Changing a minibinder against a Sphingomonadaceae HTH protein

An arginine projects from a helix of the target, a DNA binding HTH domain-containing protein from Sphingomonadaceae, beside a small hydrophobic patch and an aspartate.

Target sequence: MAQGAAISVEDLAFATGETAPITLPPANTTLEEEVTALERRRILEALERNGHNHTHTARDLGLSRVGLLKKVDRMGLR

Starting binder, 87 residues: SMIDANADWVISELRREGVISSFSPEEIKELRDLIAYVIEQMVEKRGIPPEEAGRMVLSLVVEFARRNGTEFEAIMNFLEEILSEVQ

Backbone model:
């Protein structure tokens, strides 16, 4: 007797309960969110490119070494 | 600021100890800025008074230099290790 496949889609929906449809926000983001995303992307790319050498990475990005470290710390990248 | 005053003090003591005698002016500026950031994080994250933080950083760098030499990048990397542990 193959009881292992007795659970149906209806059984799973019942077991998980009924939820309201998830409403996603518009794709638009604030300026601050866009700037932060750009900084994060540029820093990650530069870190990878420079083998995580902070002196070289900072120079690539036009930042001081401490300036880079502060941004990395704020973004949780360390 | 108290952070900057203590970073400047650490630099003066490192110079007196002979740790940074070979460093360029640009290297000293980078070192001083990193020391200030380490002290700031010790104050903010661990509640250590700035003067005590300065003394701790000085002691750690002098000990490191005595054991490992006075190469600029080695000292900077050591300070980043301290920073990571404080955070």
């Amino acid at each position: 007797m193959a009881q292992g496949a007795a659970i149906s889609v209806e059984d799973l929906a019942f077991a998980t309960g009924e939820t309201a449809p998830i409403t996603l926000p518009p794709a638009n983001t604030t300026l601050e969110e866009e700037v932060t995303a750009l900084e994060r992307r540029r820093i990650l790319e530069a870190l990878e490119r420079n083998g995580h050498n902070h002196t070289h990475t900072a120079r690539d990005l036009g930042l001081s070494r401490v300036g880079l470290l502060k941004k990395v710390d704020r973004m949780g990248l360390r | 600021s108290m952070i900057d005053a203590n970073a400047d003090w650490v630099i003066s003591e490192l110079r007196r100890e002979g740790v940074i005698s070979s460093f360029s002016p640009e290297e000293i500026k980078e070192l001083r800025d990193l020391i200030a950031y380490v002290i700031e994080q010790m104050v903010e994250k661990r509640g250590i008074p700035p003067e005590e933080a300065g003394r701790m950083v000085l002691s750690l760098v002098v000990e490191f230099a005595r054991r490992n030499g006075t190469e600029f990048e080695a000292i900077m990397n050591f300070l980043e290790e301290i920073l990571s542990e404080v955070q």

At the start, that arginine, Arg65, meets Glu73, Met76, Asn77 and Glu80 on the binder's fourth helix. On the binder's second helix, Leu34 rests against target Val66, while Tyr37 lies across target Val66, Leu69 and Lys70 and hydrogen-bonds to Asp73. Nothing here is measured in a lab: structures and outcomes alike are computed. Each variant is compared with the parent sequence, the best design up to that point.

1. Q: What do Leu34Phe and Gln87Tyr do together? A: Predicted affinity is much lower. In the parent sequence, Leu34 contacts target Val66, and the terminal Gln87 hydrogen-bonds to target Asp73 and Arg78. The aromatic replacements may fit poorly, but the variant has no reliable placement, and neither change can be singled out.

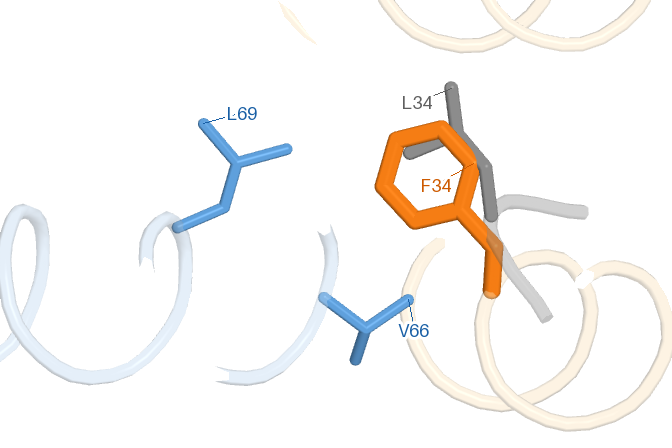
Leu34Phe near target Val66 and Leu69, with the old side chain gray, the new one orange and target residues blue. In every panel, a dashed line is a polar contact in that particular model; the text goes by what most predictions agree on, which may be fewer bonds.

2. Q: How does Glu73Phe, on the fourth helix, fare? A: It comes out behind in the prediction. The glutamate hydrogen-bonds to target Thr55 and forms a salt bridge with Arg65, whereas phenylalanine only grazes them. Binder Gln87 also loses its bond to target Asp73. The missing charge pairing is a likely cause.

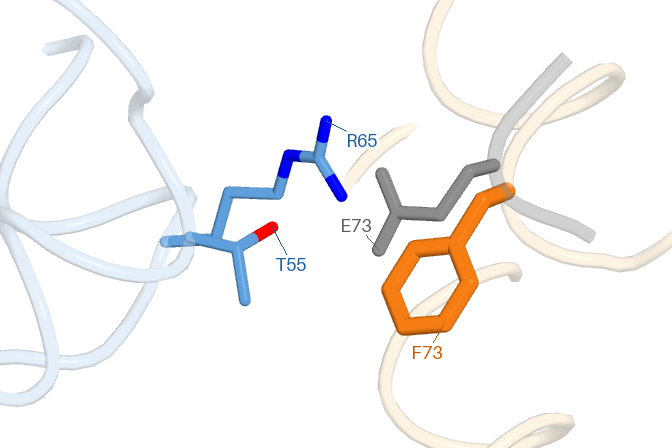
Glu73Phe beside target Thr55 and Arg65.

3. Q: What about Asp33Tyr with Gln87Met? A: The pair scores far below the parent sequence. Asp33, on the second helix, only brushes target Val66, while methionine cannot reproduce glutamine's hydrogen bonds to target Asp73 and Arg78. That loss may matter, but the modelled complex is too uncertain to tell.

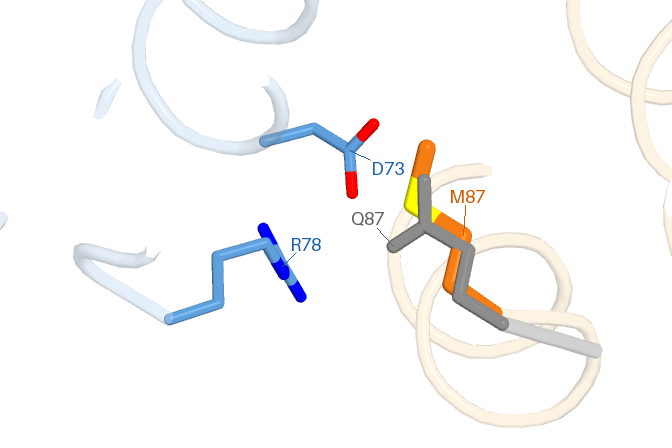
Gln87Met with target Asp73 and Arg78.

4. Q: What follows from Glu30Lys and Asn77Lys? A: Predicted affinity is far lower, and no dependable binding arrangement emerges. In the parent sequence, Glu30 on the second helix lightly touches target Arg65, and Asn77 hydrogen-bonds to it. Lysines here plausibly repel the positive arginine.

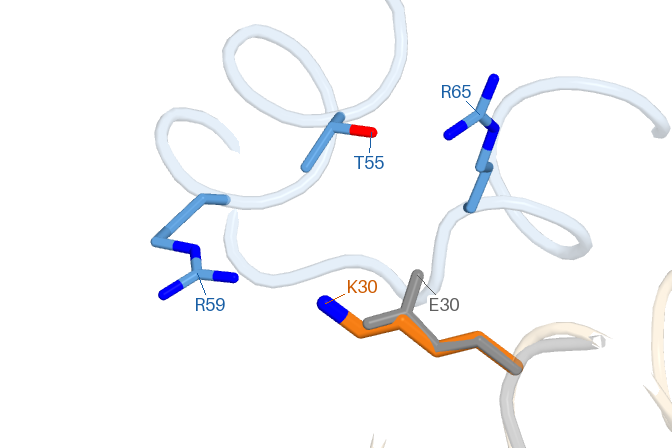
Glu30Lys laid onto the earlier design's pose, near target Thr55, Arg59 and Arg65.

5. Q: How do Lys45Arg and Gln87Trp compare with the parent sequence? A: They come out ahead in the prediction, and both carry forward. Lys45, on the second helix, has no steady partner, whereas arginine forms a salt bridge with target Asp73, despite the positive Arg78 nearby. Trp87 trades glutamine's hydrogen bonds for packing against target Leu69, Asp73 and Arg78. Either change, or both, could supply the gain.

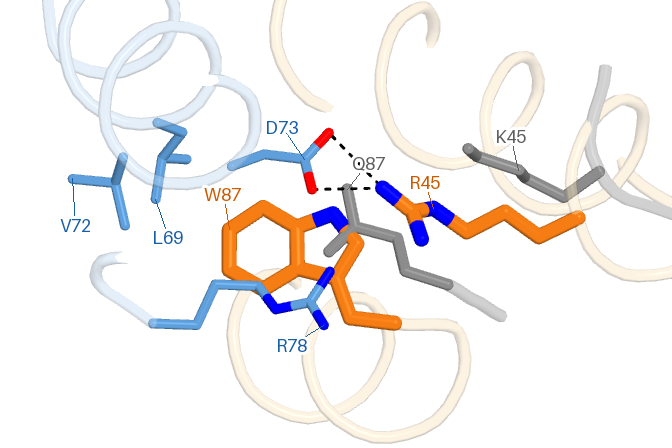
Gln87Trp and Lys45Arg with target Leu69, Val72, Asp73 and Arg78.

6. Q: What happens with Arg45Lys and Leu83Gln? A: The variant falls far behind in the prediction and cannot be placed with confidence. It replaces the arginine that pairs with target Asp73 and the fourth-helix leucine that rests on target Leu69. Polar glutamine probably suits that hydrophobic neighbor poorly, though its share is unknown.

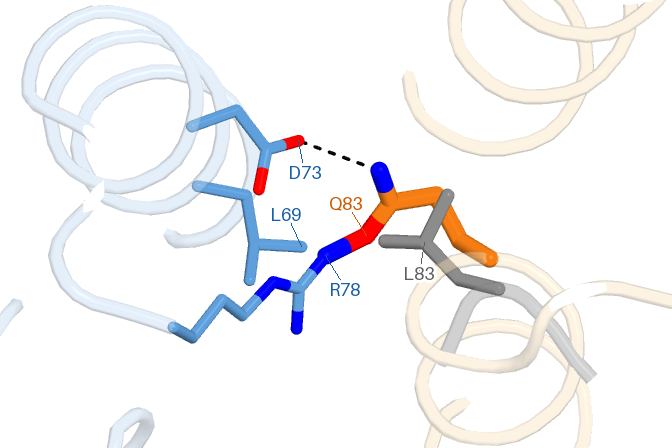
Leu83Gln near target Leu69, Asp73 and Arg78.

7. Q: What does Gln41Ile do on the second helix? A: Predicted affinity is higher, and the change joins the parent sequence. Both side chains merely skim target Asp73, so direct contact does not explain the gain. Elsewhere, binder Tyr37 regains its hydrogen bond to target Asp73 and Trp87 reaches target Val72, suggesting that isoleucine helps position its neighbors.

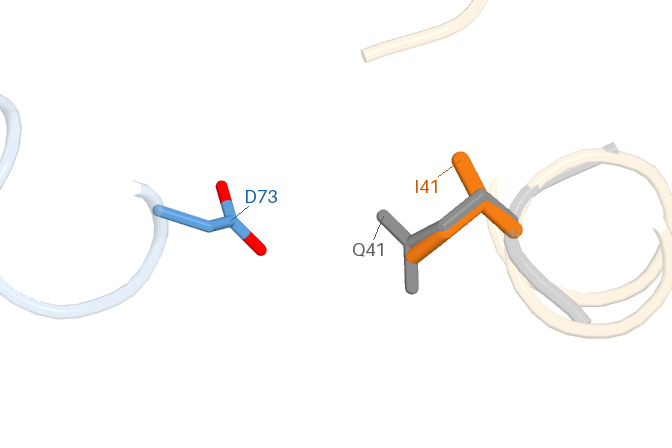
Gln41Ile beside target Asp73.

8. Q: Where do Ile41Leu and Leu83Phe leave the design? A: It scores far below the parent sequence, with no trustworthy pose. Ile41 hardly meets target Asp73, while Leu83 sits against target Leu69. A phenyl ring may crowd that spot, but the altered branching at binder position 41 could also contribute.

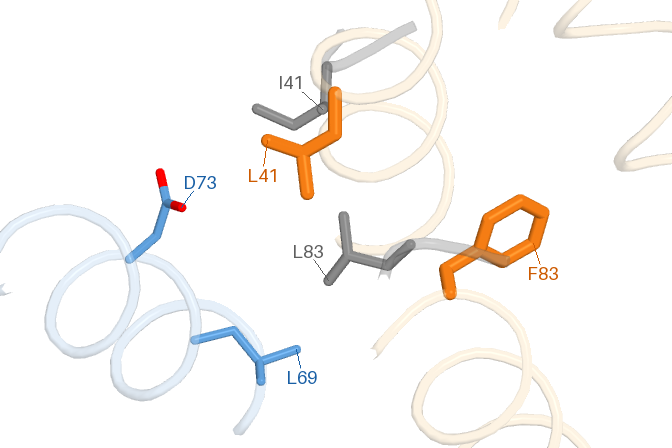
Leu83Phe and Ile41Leu with target Leu69 and Asp73.

9. Q: What is the effect of Asp33Ala? A: Predicted affinity is about the same, and the parent sequence keeps Asp33. Alanine settles against target Val66, which aspartate only brushes, but this small hydrophobic contact apparently adds little.

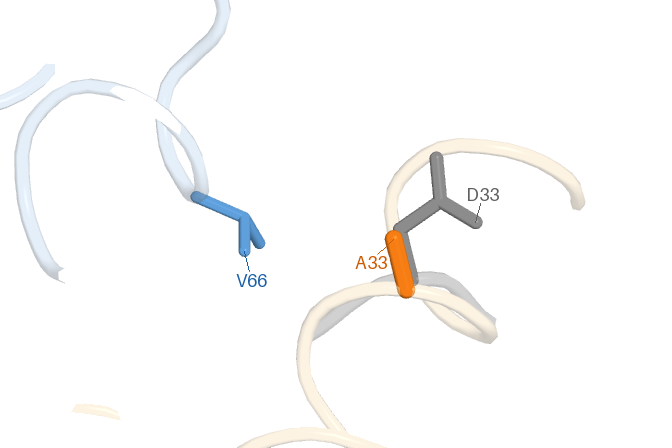
Asp33Ala next to target Val66.

10. Q: What about Ala36Glu with Glu80Leu? A: This variant scores above the parent sequence and replaces it. Position 36, on the second helix, has no lasting target contact before or after. Leu80 keeps glutamate's packing against target Leu69 but gives up its His54 contacts and Arg65 salt bridge. Binder Glu30 now pairs with Arg65, and Trp87 gains contact with His54. Leucine may be the better neighbor for Leu69, although neither change is tested alone.

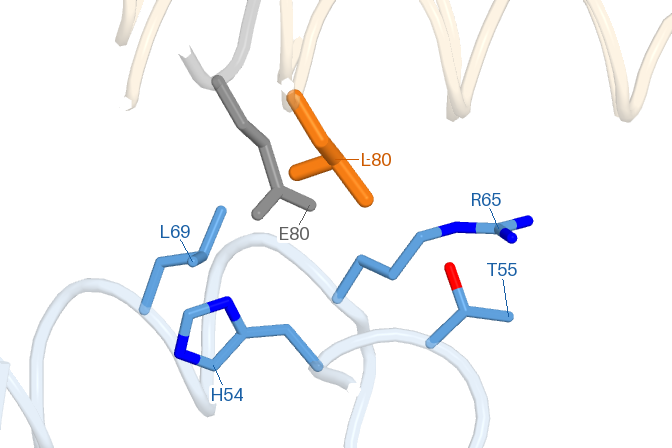
Glu80Leu among target His54, Thr55, Arg65 and Leu69.

11. Q: How does Glu30Ile fare? A: Predicted affinity is much lower, and the binder's placement becomes uncertain. Isoleucine cannot form Glu30's salt bridge with target Arg65, a pairing that may be especially valuable now that binder Glu80 is gone.

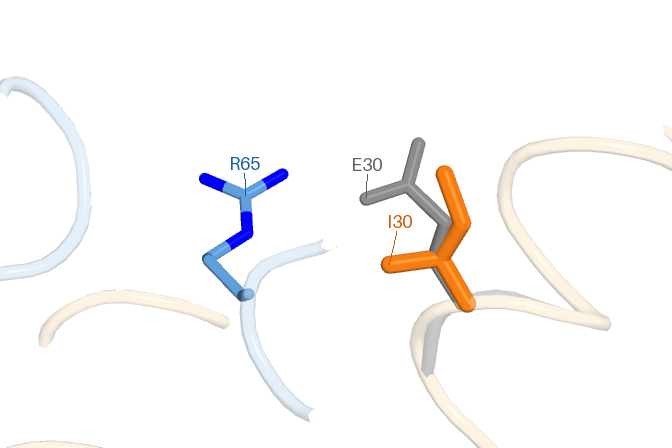
Glu30Ile laid onto the earlier design's pose, beside target Arg65.

12. Q: What does Leu80Phe do? A: It comes out far behind in the prediction. The ring keeps leucine's contact with target Leu69 and adds Arg65, but binder Met76 loses its packing against Arg65, as does Leu83 against Leu69. The extra bulk seems to displace its neighbors.

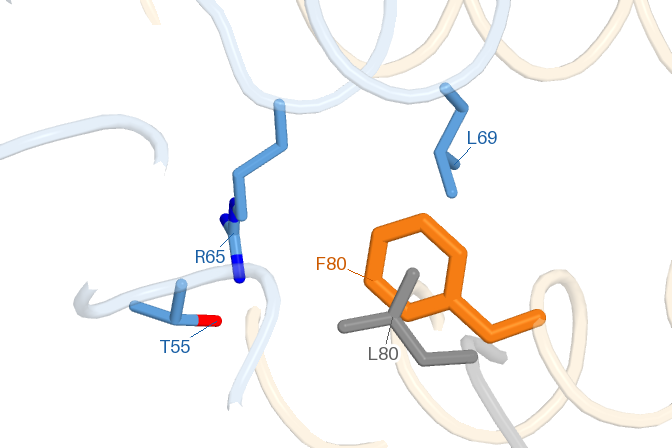
Leu80Phe with target Thr55, Arg65 and Leu69.

13. Q: What comes of Glu30Tyr plus Tyr37Trp? A: The pair scores far below the parent sequence, without a credible pose. One change removes a negative partner for target Arg65. The other replaces the tyrosine spanning target Val66, Leu69 and Lys70 with a larger ring system that has no hydroxyl for Asp73. Either could be costly.

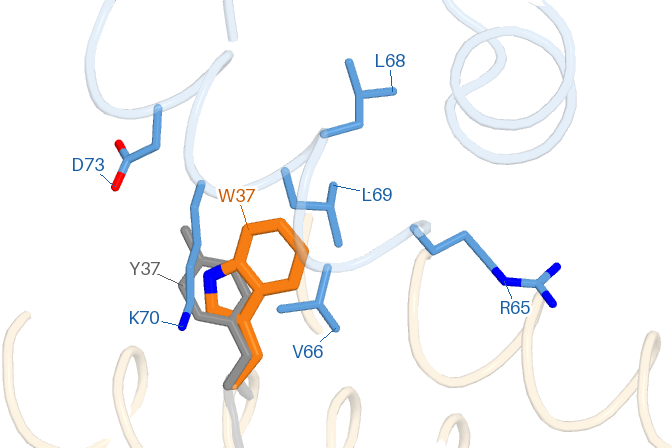
Tyr37Trp laid onto the earlier design's pose, near target Arg65, Val66, Leu69, Lys70 and Asp73.

14. Q: How do Asp33Tyr and Arg45Tyr perform? A: Predicted affinity is lower. Binder position 33 still only grazes target Val66. Tyr45 hydrogen-bonds to target Asp73 and Arg78, removing the like-charge encounter but also the salt bridge. The charge pairing may be worth more, though the two changes are not separated.

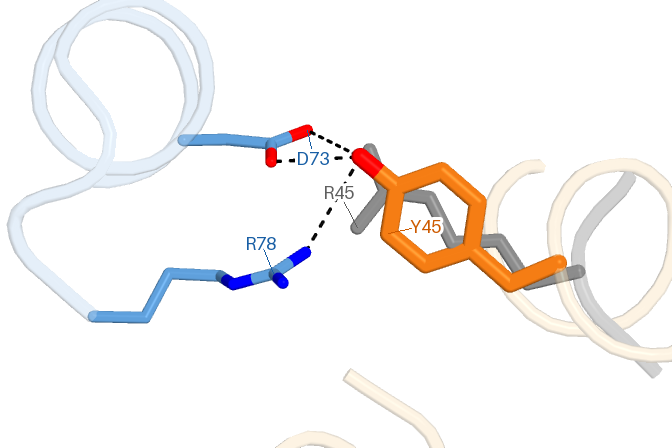
Arg45Tyr beside target Asp73 and Arg78.

15. Q: What if Arg45Lys and Trp87Gln restore the starting residues there? A: The variant lands far behind in the prediction. Lys45 finds no steady partner, and Gln87 offers a hydrogen bond to target Asp73 in place of tryptophan's broad packing. The binder shifts: Glu30 and Asp33 now lean on target Arg65 and Val66, while Tyr37, Met76 and Leu80 lose packing against Val66, Arg65 and Leu69, respectively. Together, Arg45 and Trp87 appear to hold the binder in register.

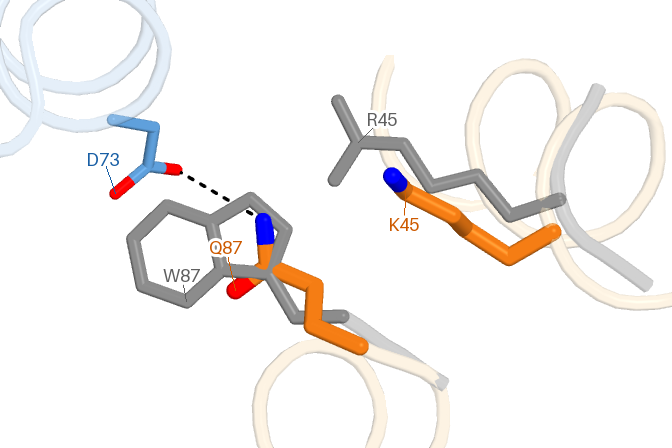
Trp87Gln and Arg45Lys near target Asp73, with the old binder laid onto the new pose.

16. Q: What results from Tyr37Val and Glu73Asp? A: Predicted affinity is far lower, with no reliable arrangement to inspect. Valine lacks tyrosine's reach across the target's hydrophobic patch, as well as its hydroxyl. Aspartate keeps the charge at binder position 73 but may be too short to meet target Arg65.

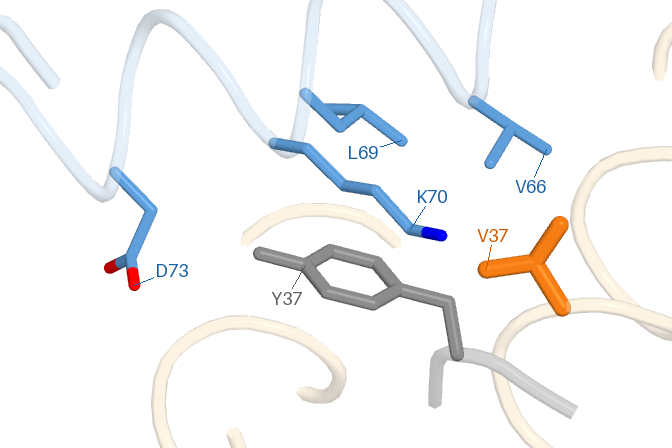
Tyr37Val with target Val66, Leu69, Lys70 and Asp73.

17. Q: And Tyr37Trp combined with Arg45Lys? A: It scores far below the parent sequence, and its pose is unresolved. Both replaced residues bond to target Asp73, so disturbing that polar cluster is a plausible cause. Tyr37 is never changed alone, leaving its own contribution uncertain.

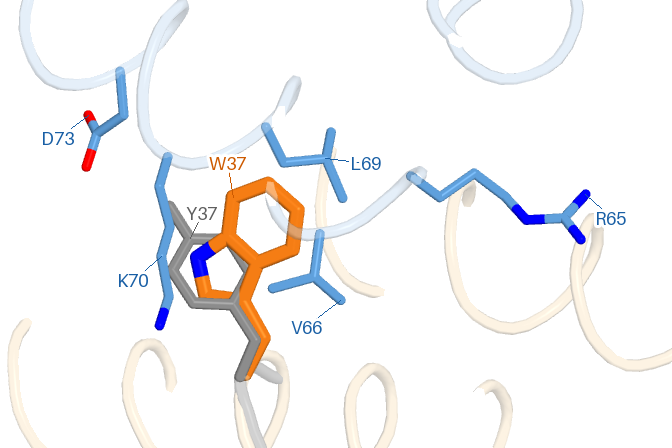
Tyr37Trp laid onto the earlier design's pose, alongside target Arg65, Val66, Leu69, Lys70 and Asp73.

18. Q: What do Leu83Ile and Trp87Ile do together? A: They come out far behind in the prediction. Both isoleucines touch target Leu69, and Ile87 keeps the Asp73 and Arg78 contacts but misses His54 and Val72. Binder Tyr37 also loses target Val66, and Leu80 loses Leu69. Size and shape seem to matter beyond hydrophobic character.

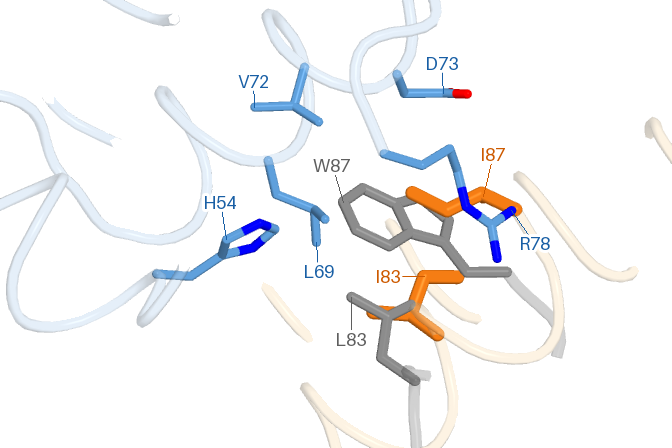
Trp87Ile and Leu83Ile with target His54, Leu69, Val72, Asp73 and Arg78.

The best design overall is variant 10, which carries Ala36Glu, Gln41Ile, Lys45Arg, Glu80Leu and Gln87Trp. Its predicted affinity is much higher than the starting binder's, and its interface is modelled with confidence.

Final sequence: SMIDANADWVISELRREGVISSFSPEEIKELRDLIEYVIEIMVERRGIPPEEAGRMVLSLVVEFARRNGTEFEAIMNFLLEILSEVW

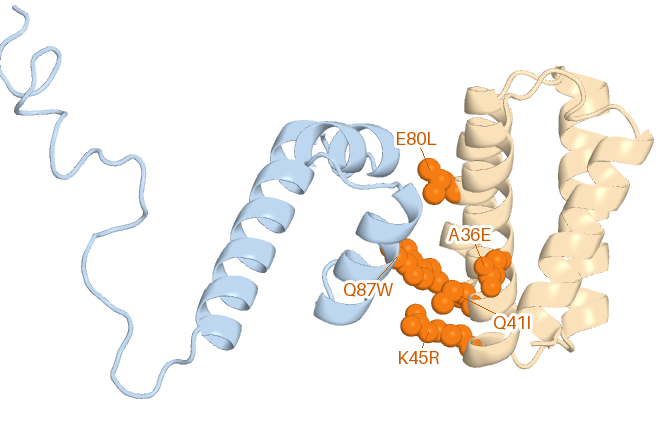
The final complex, with the target pale blue, the binder pale orange and side chains that differ from the start as orange spheres.

The predictions favor a closely fitted hydrophobic center flanked by complementary charges. Around target Val66 and Leu69, they favor leucines at binder positions 34, 80 and 83, with Tyr37 covering the patch and hydrogen-bonding to target Asp73. At the binder's end, they favor a broad aromatic Trp87 spanning target His54, Leu69, Val72, Asp73 and Arg78, together with a positive Arg45 for Asp73. Binder Ile41 seems to help indirectly. Target Arg65 is best served by glutamates at binder positions 30 and 73, with Met76 packed alongside.

The predictions disfavor hydrophobic replacements for those glutamates and a bulky ring at binder position 80. On the less certain evidence of paired changes, they also disfavor lysines near target Arg65, replacing binder Leu34, Tyr37, Arg45 or Leu83, and shrinking Trp87.